Designing a minibinder against a Bacillota head-tail adaptor

The target, a head-tail adaptor from Bacillota: MRTFMYLRPGNLYKDFIVEENIAGVNASGRPKTSYVGDGTKMVRGVLAEADNKQKMRWEQLQHPISHTIVQSGRPNAKAEDKLILGERIFLVQGVDEAGSLGICTIYYVEERMDVK

The starting design, a 92-residue minibinder: HRHALVLLALALLFGSEIERVTLYPKERYVEAKGEVSPLRAFRIRLKSGRWFLMIMIFEPNGGAKVYSDEFPSEPTDAEVERVADEIIRENQ

Co-folded model of the target and the binder:
């Protein structure tokens, strides 16, 4: 069966700044999360809204998503990192590598509106 | 330009199931309403062993039409050309 879809103009590469999640402990020995980045580590990828099937899958994993970001090659960010596009902040929920030779990487992300 | 649209199409259609993507080397064209749009074909092998033929038409406005057909085995050159002919006719 032949499927069809249309890709609108403007689905082009964007540069996302990576802020790495650094897990640690505070002075009382409890887990502490911080984000580190100097603005130089990037993911160059194509941002698209997640479809309903993707949203349902990730909701069942208790890690909701709003978008996907697709880059060429191997990942440059991991789960729990933030990807920053101007004022837009995307929390990485999961990372999938497509293809045995790193053809592309798919970041499953939730856009966060509650900026600290 | 085209590279970003190809990556997006692959992600939306196949996601992480992709094992291999092979570009069919021959560029085809669709002529409609005085405009000429390039057509490219891609052979897709999934980790499951399934094969797909993905065909894209790159429109002058920067968008793309994307078609996907499943095949029982790697599409032959003749099968690629046959599907391309069908899609070209549908878009004239």
């Amino acid at each position: 069966m032949r499927t069809f879809m249309y890709l609108r103009p403007g689905n082009l590469y964007k540069d996302f700044i990576v802020e790495e999640n650094i897990a640690g402990v505070n002075a009382s020995g409890r887990p502490k999360t911080s984000y580190v980045g100097d603005g130089t580590k990037m993911v160059r990828g194509v941002l698209a809204e997640a479809d309903n099937k993707q949203k349902m899958r990730w909701e069942q994993l208790q890690h909701p998503i709003s978008h996907t970001i697709v880059q060429s090659g191997r990942p440059n960010a991991k789960a729990e990192d933030k990807l920053i596009l101007g004022e837009r902040i995307f929390l990485v929920q999961g990372v999938d590598e497509a293809g045995s030779l790193g053809i592309c990487t798919i970041y499953y992300v939730e856009e966060r509106m509650d900026v600290k | 330009h085209r590279h970003a649209l190809v990556l997006l199409a692959l992600a939306l259609l196949f996601g992480s199931e992709i094992e291999r993507v092979t570009l069919y080397p021959k560029e085809r064209y669709v002529e409609a309403k005085g405009e000429v749009s390039p057509l490219r074909a891609f052979r897709i092998r999934l980790k499951s062993g399934r094969w797909f033929l993905m065909i894209m038409i790159f429109e002058p406005n920067g968008g793309a039409k994307v078609y996907s057909d499943e095949f029982p085995s790697e599409p032959t050159d003749a099968e690629v050309e046959r599907v391309a002919d069908e899609i070209i006719r549908e878009n004239q």

The binder's strand 5 pairs, backbone to backbone, with target Thr3, Met5 and Leu7. Its helix 1 lies across a largely hydrophobic surface that includes target Met5, Leu7, Tyr13, Val46 and Val70, and the following loop reaches target Asp96 and Gly99. Binder Asp69, Glu86 and Glu90 form salt bridges with target Arg2.

Every structure and outcome here comes from a model's prediction, with nothing measured in an assay. Each mutant is made from, and compared with, the best design so far, called the parent.

1. What do L5K and A64V do, when binder Leu5 rests against target Leu7 and binder Ala64 pairs with that residue's backbone? Predicted affinity is about the same, so the parent stays. Lys5 keeps the Leu7 contact, touches target Asn11 and hydrogen bonds to the backbone of target Arg8 and Pro9, while Val64 adds packing on target Leu7. Binder Glu59 and Asn61 lose contacts around target Tyr6 and Pro9, which may offset the gains.

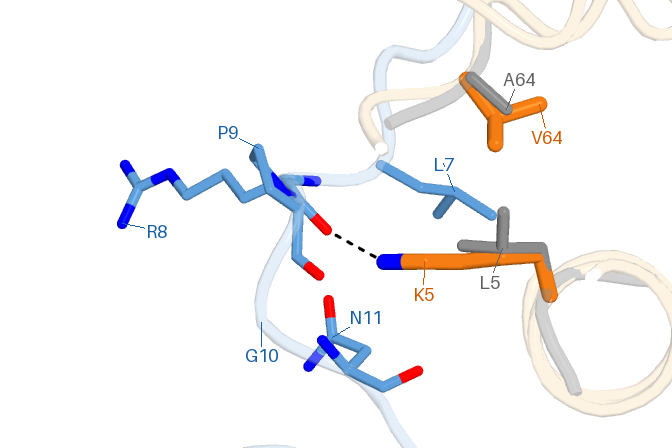
L5K and A64V near target Leu7 to Asn11, with old side chains in gray, new ones in orange and target residues in blue. In every panel, a dashed line is a polar contact in that particular model; the text follows the consensus of the predictions, so the two can differ.

2. Binder Ser68 pairs with the backbone of target Thr3, and binder Glu86 forms a salt bridge with target Arg2. How do S68P and E86R fare? The mutant underperforms in silico and is dropped. The model cannot place it reliably, but either swap could be responsible: proline lacks the amide hydrogen used in strand pairing, and arginine brings positive charge toward target Arg2.

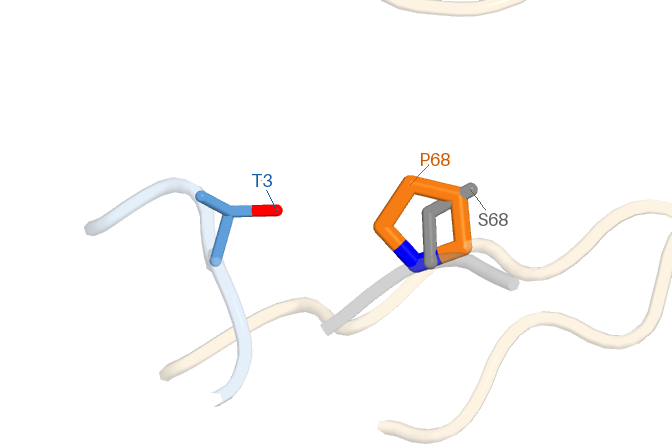
S68P beside target Thr3.

3. In helix 1, binder Ala4 touches target Leu12 and Tyr13, and binder Leu5 touches target Leu7. What follows from A4P with L5K? This mutant outperforms the parent in silico and replaces it. Pro4 sits against target Tyr13, Lys5 hydrogen bonds to the backbone of target Arg8 and Gly10, and binder Arg2 takes over from His3 in bonding to Tyr13. Proline may steady the start of the helix while lysine ties it to the target loop, though neither swap is tested alone.

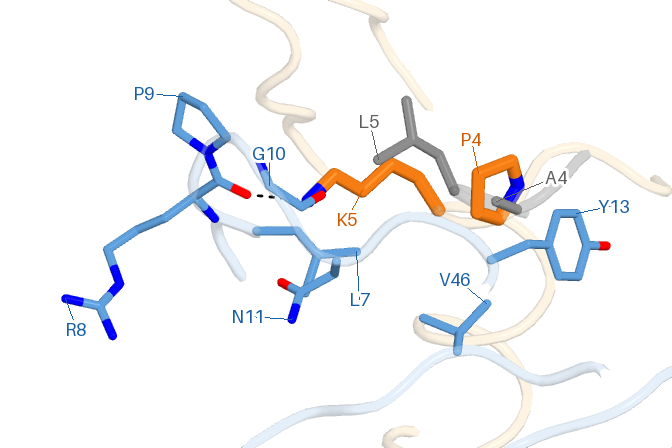
A4P and L5K near target Leu7, Arg8, Gly10 and Tyr13.

4. Binder Ala9, also in helix 1, only grazes target Met5 and Leu7. What does A9I change? Predicted affinity is far lower, and the swap is discarded. No dependable bound structure emerges. A bulky, branched side chain may not fit here and could push the helix out of position.

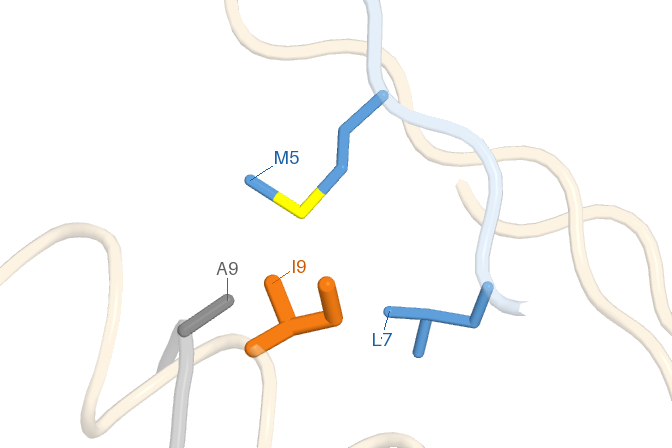
A9I beside target Met5 and Leu7.

5. What about N61Q and A64V, where binder Asn61 leans on target Pro9 from a loop and binder Ala64 pairs with target Leu7? The model sees little difference, and the parent is retained. Gln61 mostly loses touch with Pro9, while Val64 preserves the backbone bond. The Pro9 contact therefore seems to contribute little.

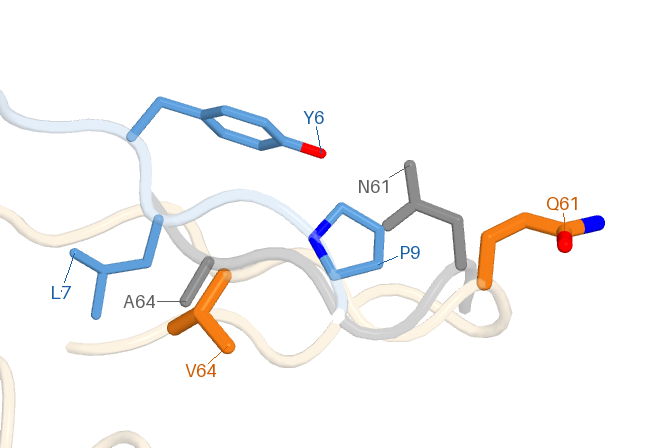
N61Q and A64V near target Tyr6, Leu7 and Pro9.

6. Binder Gly15 skims target Ala98 and Ile106, and binder Glu19 skims target Gly99, Ser100 and Ile103. How do G15W and E19S compare with the parent? The pair is expected to hurt and is not kept. Trp15 reaches target Tyr108, while Ser19 stays at the fringe. The loop may need glycine's flexibility more than extra packing, though losing the glutamate could also matter.

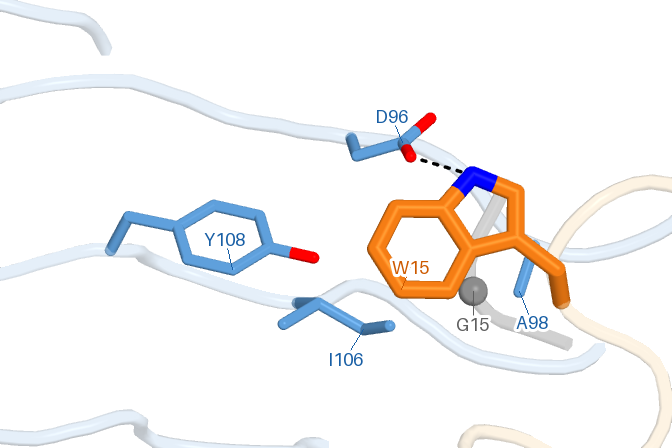
G15W among target Asp96, Ala98, Ile106 and Tyr108.

7. Binder Leu8 nestles against target Leu7, Asn11 and Ala48, and binder Lys65 lies along target Phe4 and Tyr6. What comes of L8Y and K65W? By the model, the mutant is less likely to bind, so the parent stands. Tyr8 meets target Leu7, Leu12, Val46 and Ala48, and Trp65 adds target Met5, but binder Ala11 leaves target Ile106. The larger rings may gain neighbours at the expense of the helix's overall fit.

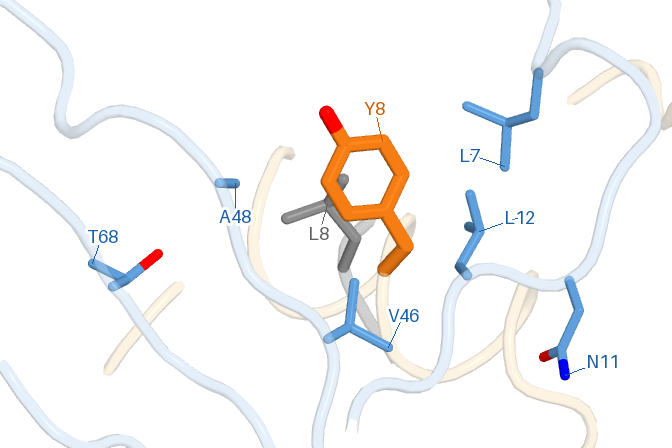
L8Y among target Leu7, Asn11, Leu12, Val46 and Ala48.

8. Binder Lys5 touches target Leu7 and bonds to the backbone of target Arg8 and Gly10, while binder Asn61 touches target Pro9. What happens with K5L and N61D? The mutant underperforms by a wide margin in silico and is set aside. Its placement on the target is uncertain. Leucine cannot make lysine's side-chain hydrogen bonds, a plausible cost, but the new charge at position 61 may share the blame.

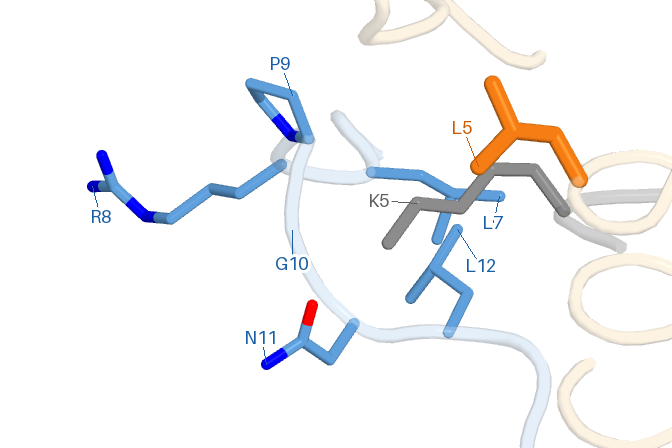
K5L beside the target stretch from Leu7 to Leu12.

9. Binder Ser16 sits in a loop against target Asp96, while binder Ile55, in strand 4, has no lasting target contact. What is the effect of S16R with I55T? Predicted affinity is far higher, and this mutant becomes the parent. Arg16 still lies against Asp96, Thr55 makes no steady contact, and binder Leu12 gains contact with target Asp51. Arginine might suit the acidic Asp96, yet it also approaches the like charge of target Arg57. The contacts do not explain so large a gain or show which swap supplies it.

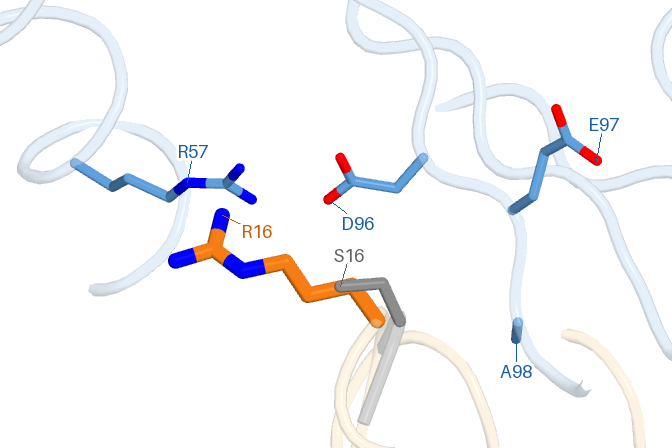
S16R near target Arg57, Asp96, Glu97 and Ala98.

10. Does A78R matter, given that binder Ala78 in helix 2 has no steady contact with the target? The prediction hardly moves, and the parent stays. Arg78 finds no target partner either, which probably explains the indifference.

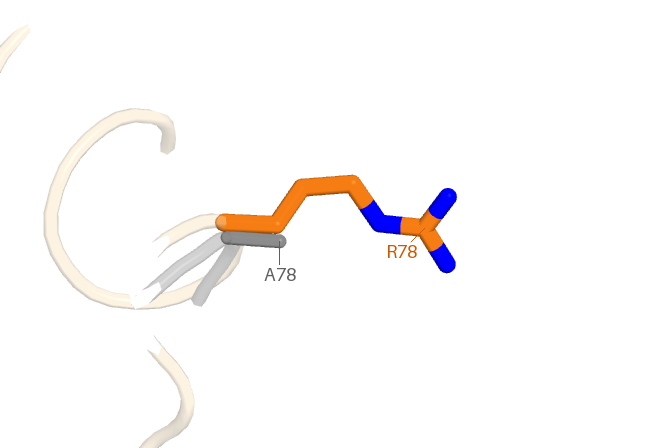
A78R, with no target residue close enough to draw.

11. Binder Arg2 makes a backbone hydrogen bond with target Tyr13, and binder Pro4 rests on target Tyr13 and Val46. How do R2W and P4L perform? They are expected to hurt greatly, and neither is kept. Leu4 adds target Leu12, but Trp2 has no stable contact. Binder Lys5 loses its bond to target Gly10, and binder Leu7 leaves target Tyr13 and Val70, suggesting that the start of helix 1 shifts.

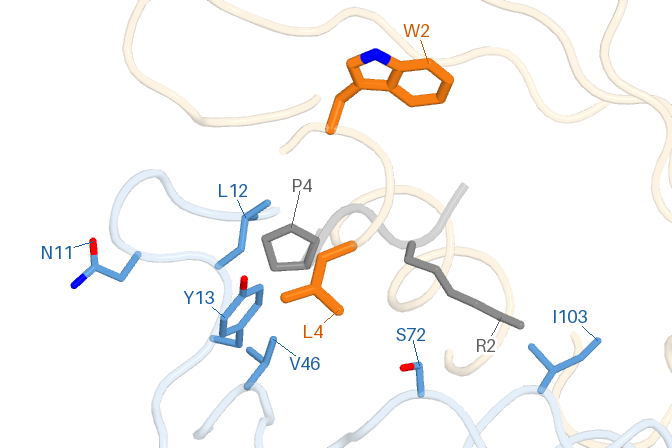
R2W and P4L near target Leu12, Tyr13 and Val46.

12. Binder Ile18 touches target Ala98 and pairs with the backbone of target Gly99. What does I18M do in this loop? The mutant is about level with the parent in silico and is not adopted. Met18 keeps the same contacts, probably because the backbone bond does not require a particular side chain and either hydrophobic residue can cover Ala98.

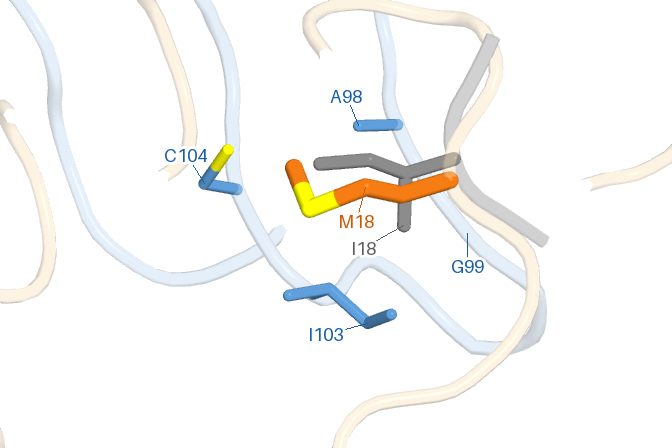
I18M near target Ala98, Gly99, Ile103 and Cys104.

13. In helix 1, binder Leu12 lies against target Met5 and Asp51. What results from L12R? The model finds this mutant far more likely to bind, making it the new parent. Arg12 packs against target Met5 and Leu7 and hydrogen bonds to the backbone of target Glu49. This lone swap earns the credit, probably because arginine's long stem preserves hydrophobic packing while its tip reaches a polar partner.

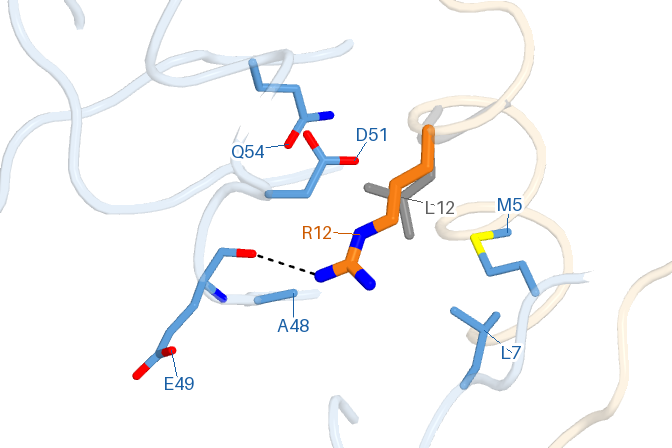
L12R among target Met5, Leu7, Glu49 and Asp51.

14. Binder Lys5 bonds to the backbone of target Arg8 and Gly10, while binder Val66 pairs with target Met5 and packs against it and target Leu7. Where do K5D and V66R lead? Predicted affinity is much lower, so the parent remains. Asp5 bonds to target Asn11 instead of the loop backbone. Arg66 keeps the strand pairing and bonds to target Thr3, but loses target Leu7. Aspartate cannot donate hydrogen bonds to backbone carbonyls, and arginine may be poorly suited to valine's hydrophobic spot.

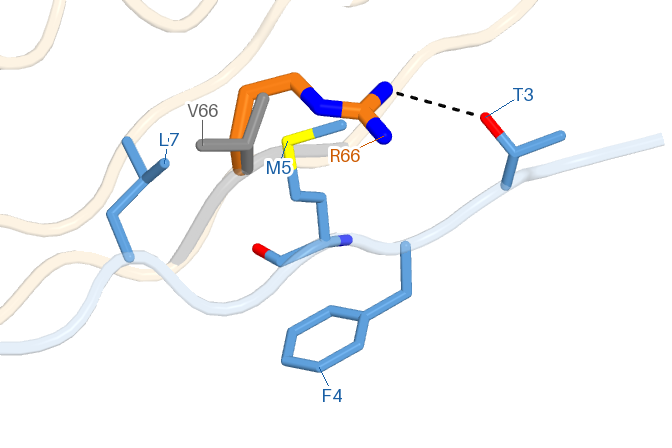
V66R beside target Thr3, Phe4, Met5 and Leu7.

15. Binder Glu59, in strand 4, both touches and hydrogen bonds to target Tyr6. How does E59I fare? Expected binding is essentially unchanged, and the parent is kept. Ile59 touches Tyr6 without the bond, and binder Lys65 loses contact with that ring. The hydrogen bond appears dispensable, or isoleucine's packing makes up for it.

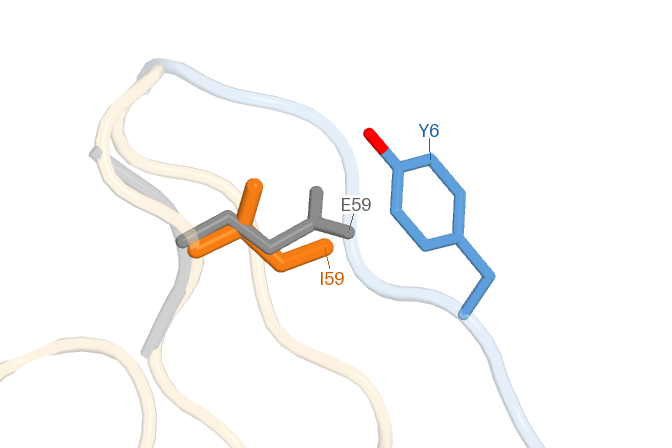
E59I beside target Tyr6.

16. Along strand 5, binder Ala64 pairs with target Leu7, and binder Tyr67 covers target Arg2 and Phe4. What do A64F and Y67D bring? The mutant underperforms severely in silico and is rejected. With no trustworthy bound structure, the cause is open: aspartate gives up tyrosine's aromatic surface, and phenylalanine may be too large where valine is tolerated.

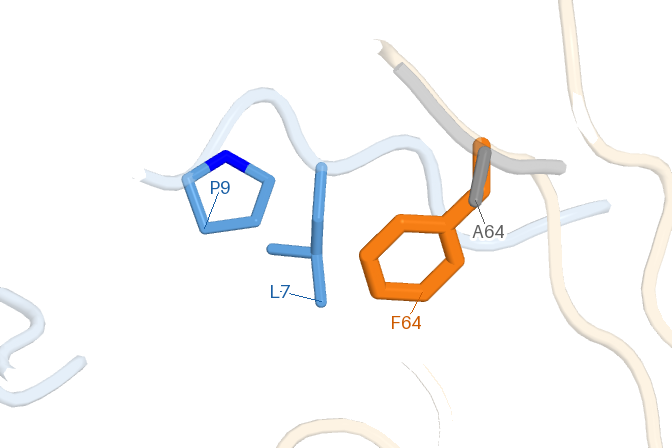
A64F near target Leu7 and Pro9.

17. Binder Pro4 contacts target Tyr13 and Val46, and binder Ala11 contacts target Val70 and Ile106. What is the result of P4Y with A11F? Binding is far less likely, by the model, and the parent stays. Both rings keep those partners, and Tyr4 adds target Arg44. However, binder Arg2 and Leu7 lose target Tyr13, and binder Lys5 loses target Gly10. The added bulk may lever helix 1 out of its seat.

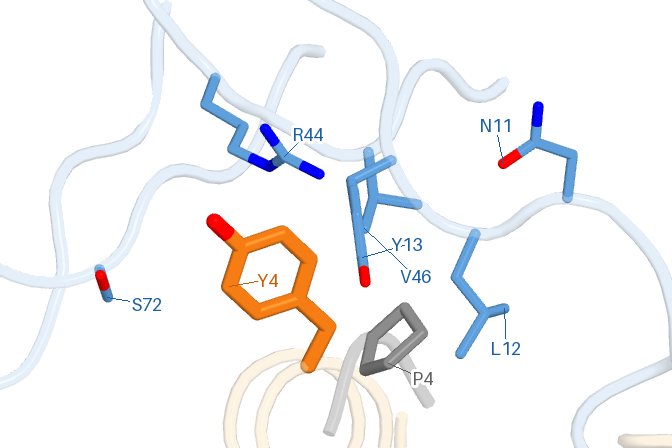
P4Y among target Tyr13, Arg44 and Val46.

18. What of R2M and P4D, which replace binder Arg2, bonded to target Tyr13, and binder Pro4, resting on Tyr13 and target Val46? These swaps are expected to hurt substantially and are left behind. Met2 has no steady partner, Asp4 bonds to the backbone of target Leu12 but leaves Val46, and binder Lys5 loses its bond to target Arg8. Every mutant that replaces Pro4 fares far worse, which suggests that proline seats the helix, although each also carries another swap.

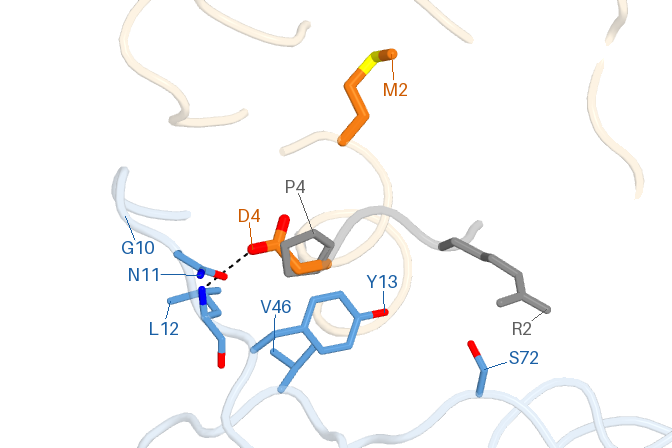
R2M and P4D near target Leu12, Tyr13 and Val46.

The best design overall is mutant 13, which carries A4P, L5K, L12R, S16R and I55T and far outperforms the start in silico, with a confidently predicted interface. Its sequence is: HRHPKVLLALARLFGREIERVTLYPKERYVEAKGEVSPLRAFRIRLKSGRWFLMTMIFEPNGGAKVYSDEFPSEPTDAEVERVADEIIRENQ

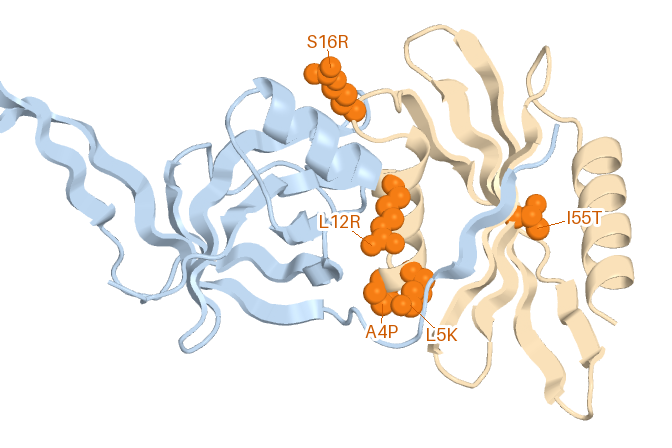
The whole final complex, with the target in pale blue, the binder in pale orange and side chains that differ from the start as orange spheres.

The predictions favor a binder whose helix 1 lies snugly on the target's hydrophobic surface, with long basic side chains reaching the target backbone. The clearest case is binder Arg12, which covers target Met5 and Leu7 and bonds to target Glu49. Binder Pro4 with Lys5 is favored as a pair, engaging target Tyr13 and the nearby loop. So is binder Arg16 with Thr55, for less evident reasons. Binder position 9 does best as a small alanine, and Leu8, Ala11 and Gly15 seem worth keeping, though their evidence comes from combined swaps.

The favored designs also keep binder strand 5 paired with the target, with hydrophobic Val66, aromatic Tyr67 and no proline at 68, and place binder Asp69, Glu86 and Glu90 around target Arg2. Binder positions 18, 59 and 78 tolerate the swaps tried. The predictions argue against crowding helix 1 with large rings, disturbing its start, or replacing strand 5's hydrophobic side chains with charged ones, even when such changes create new contacts.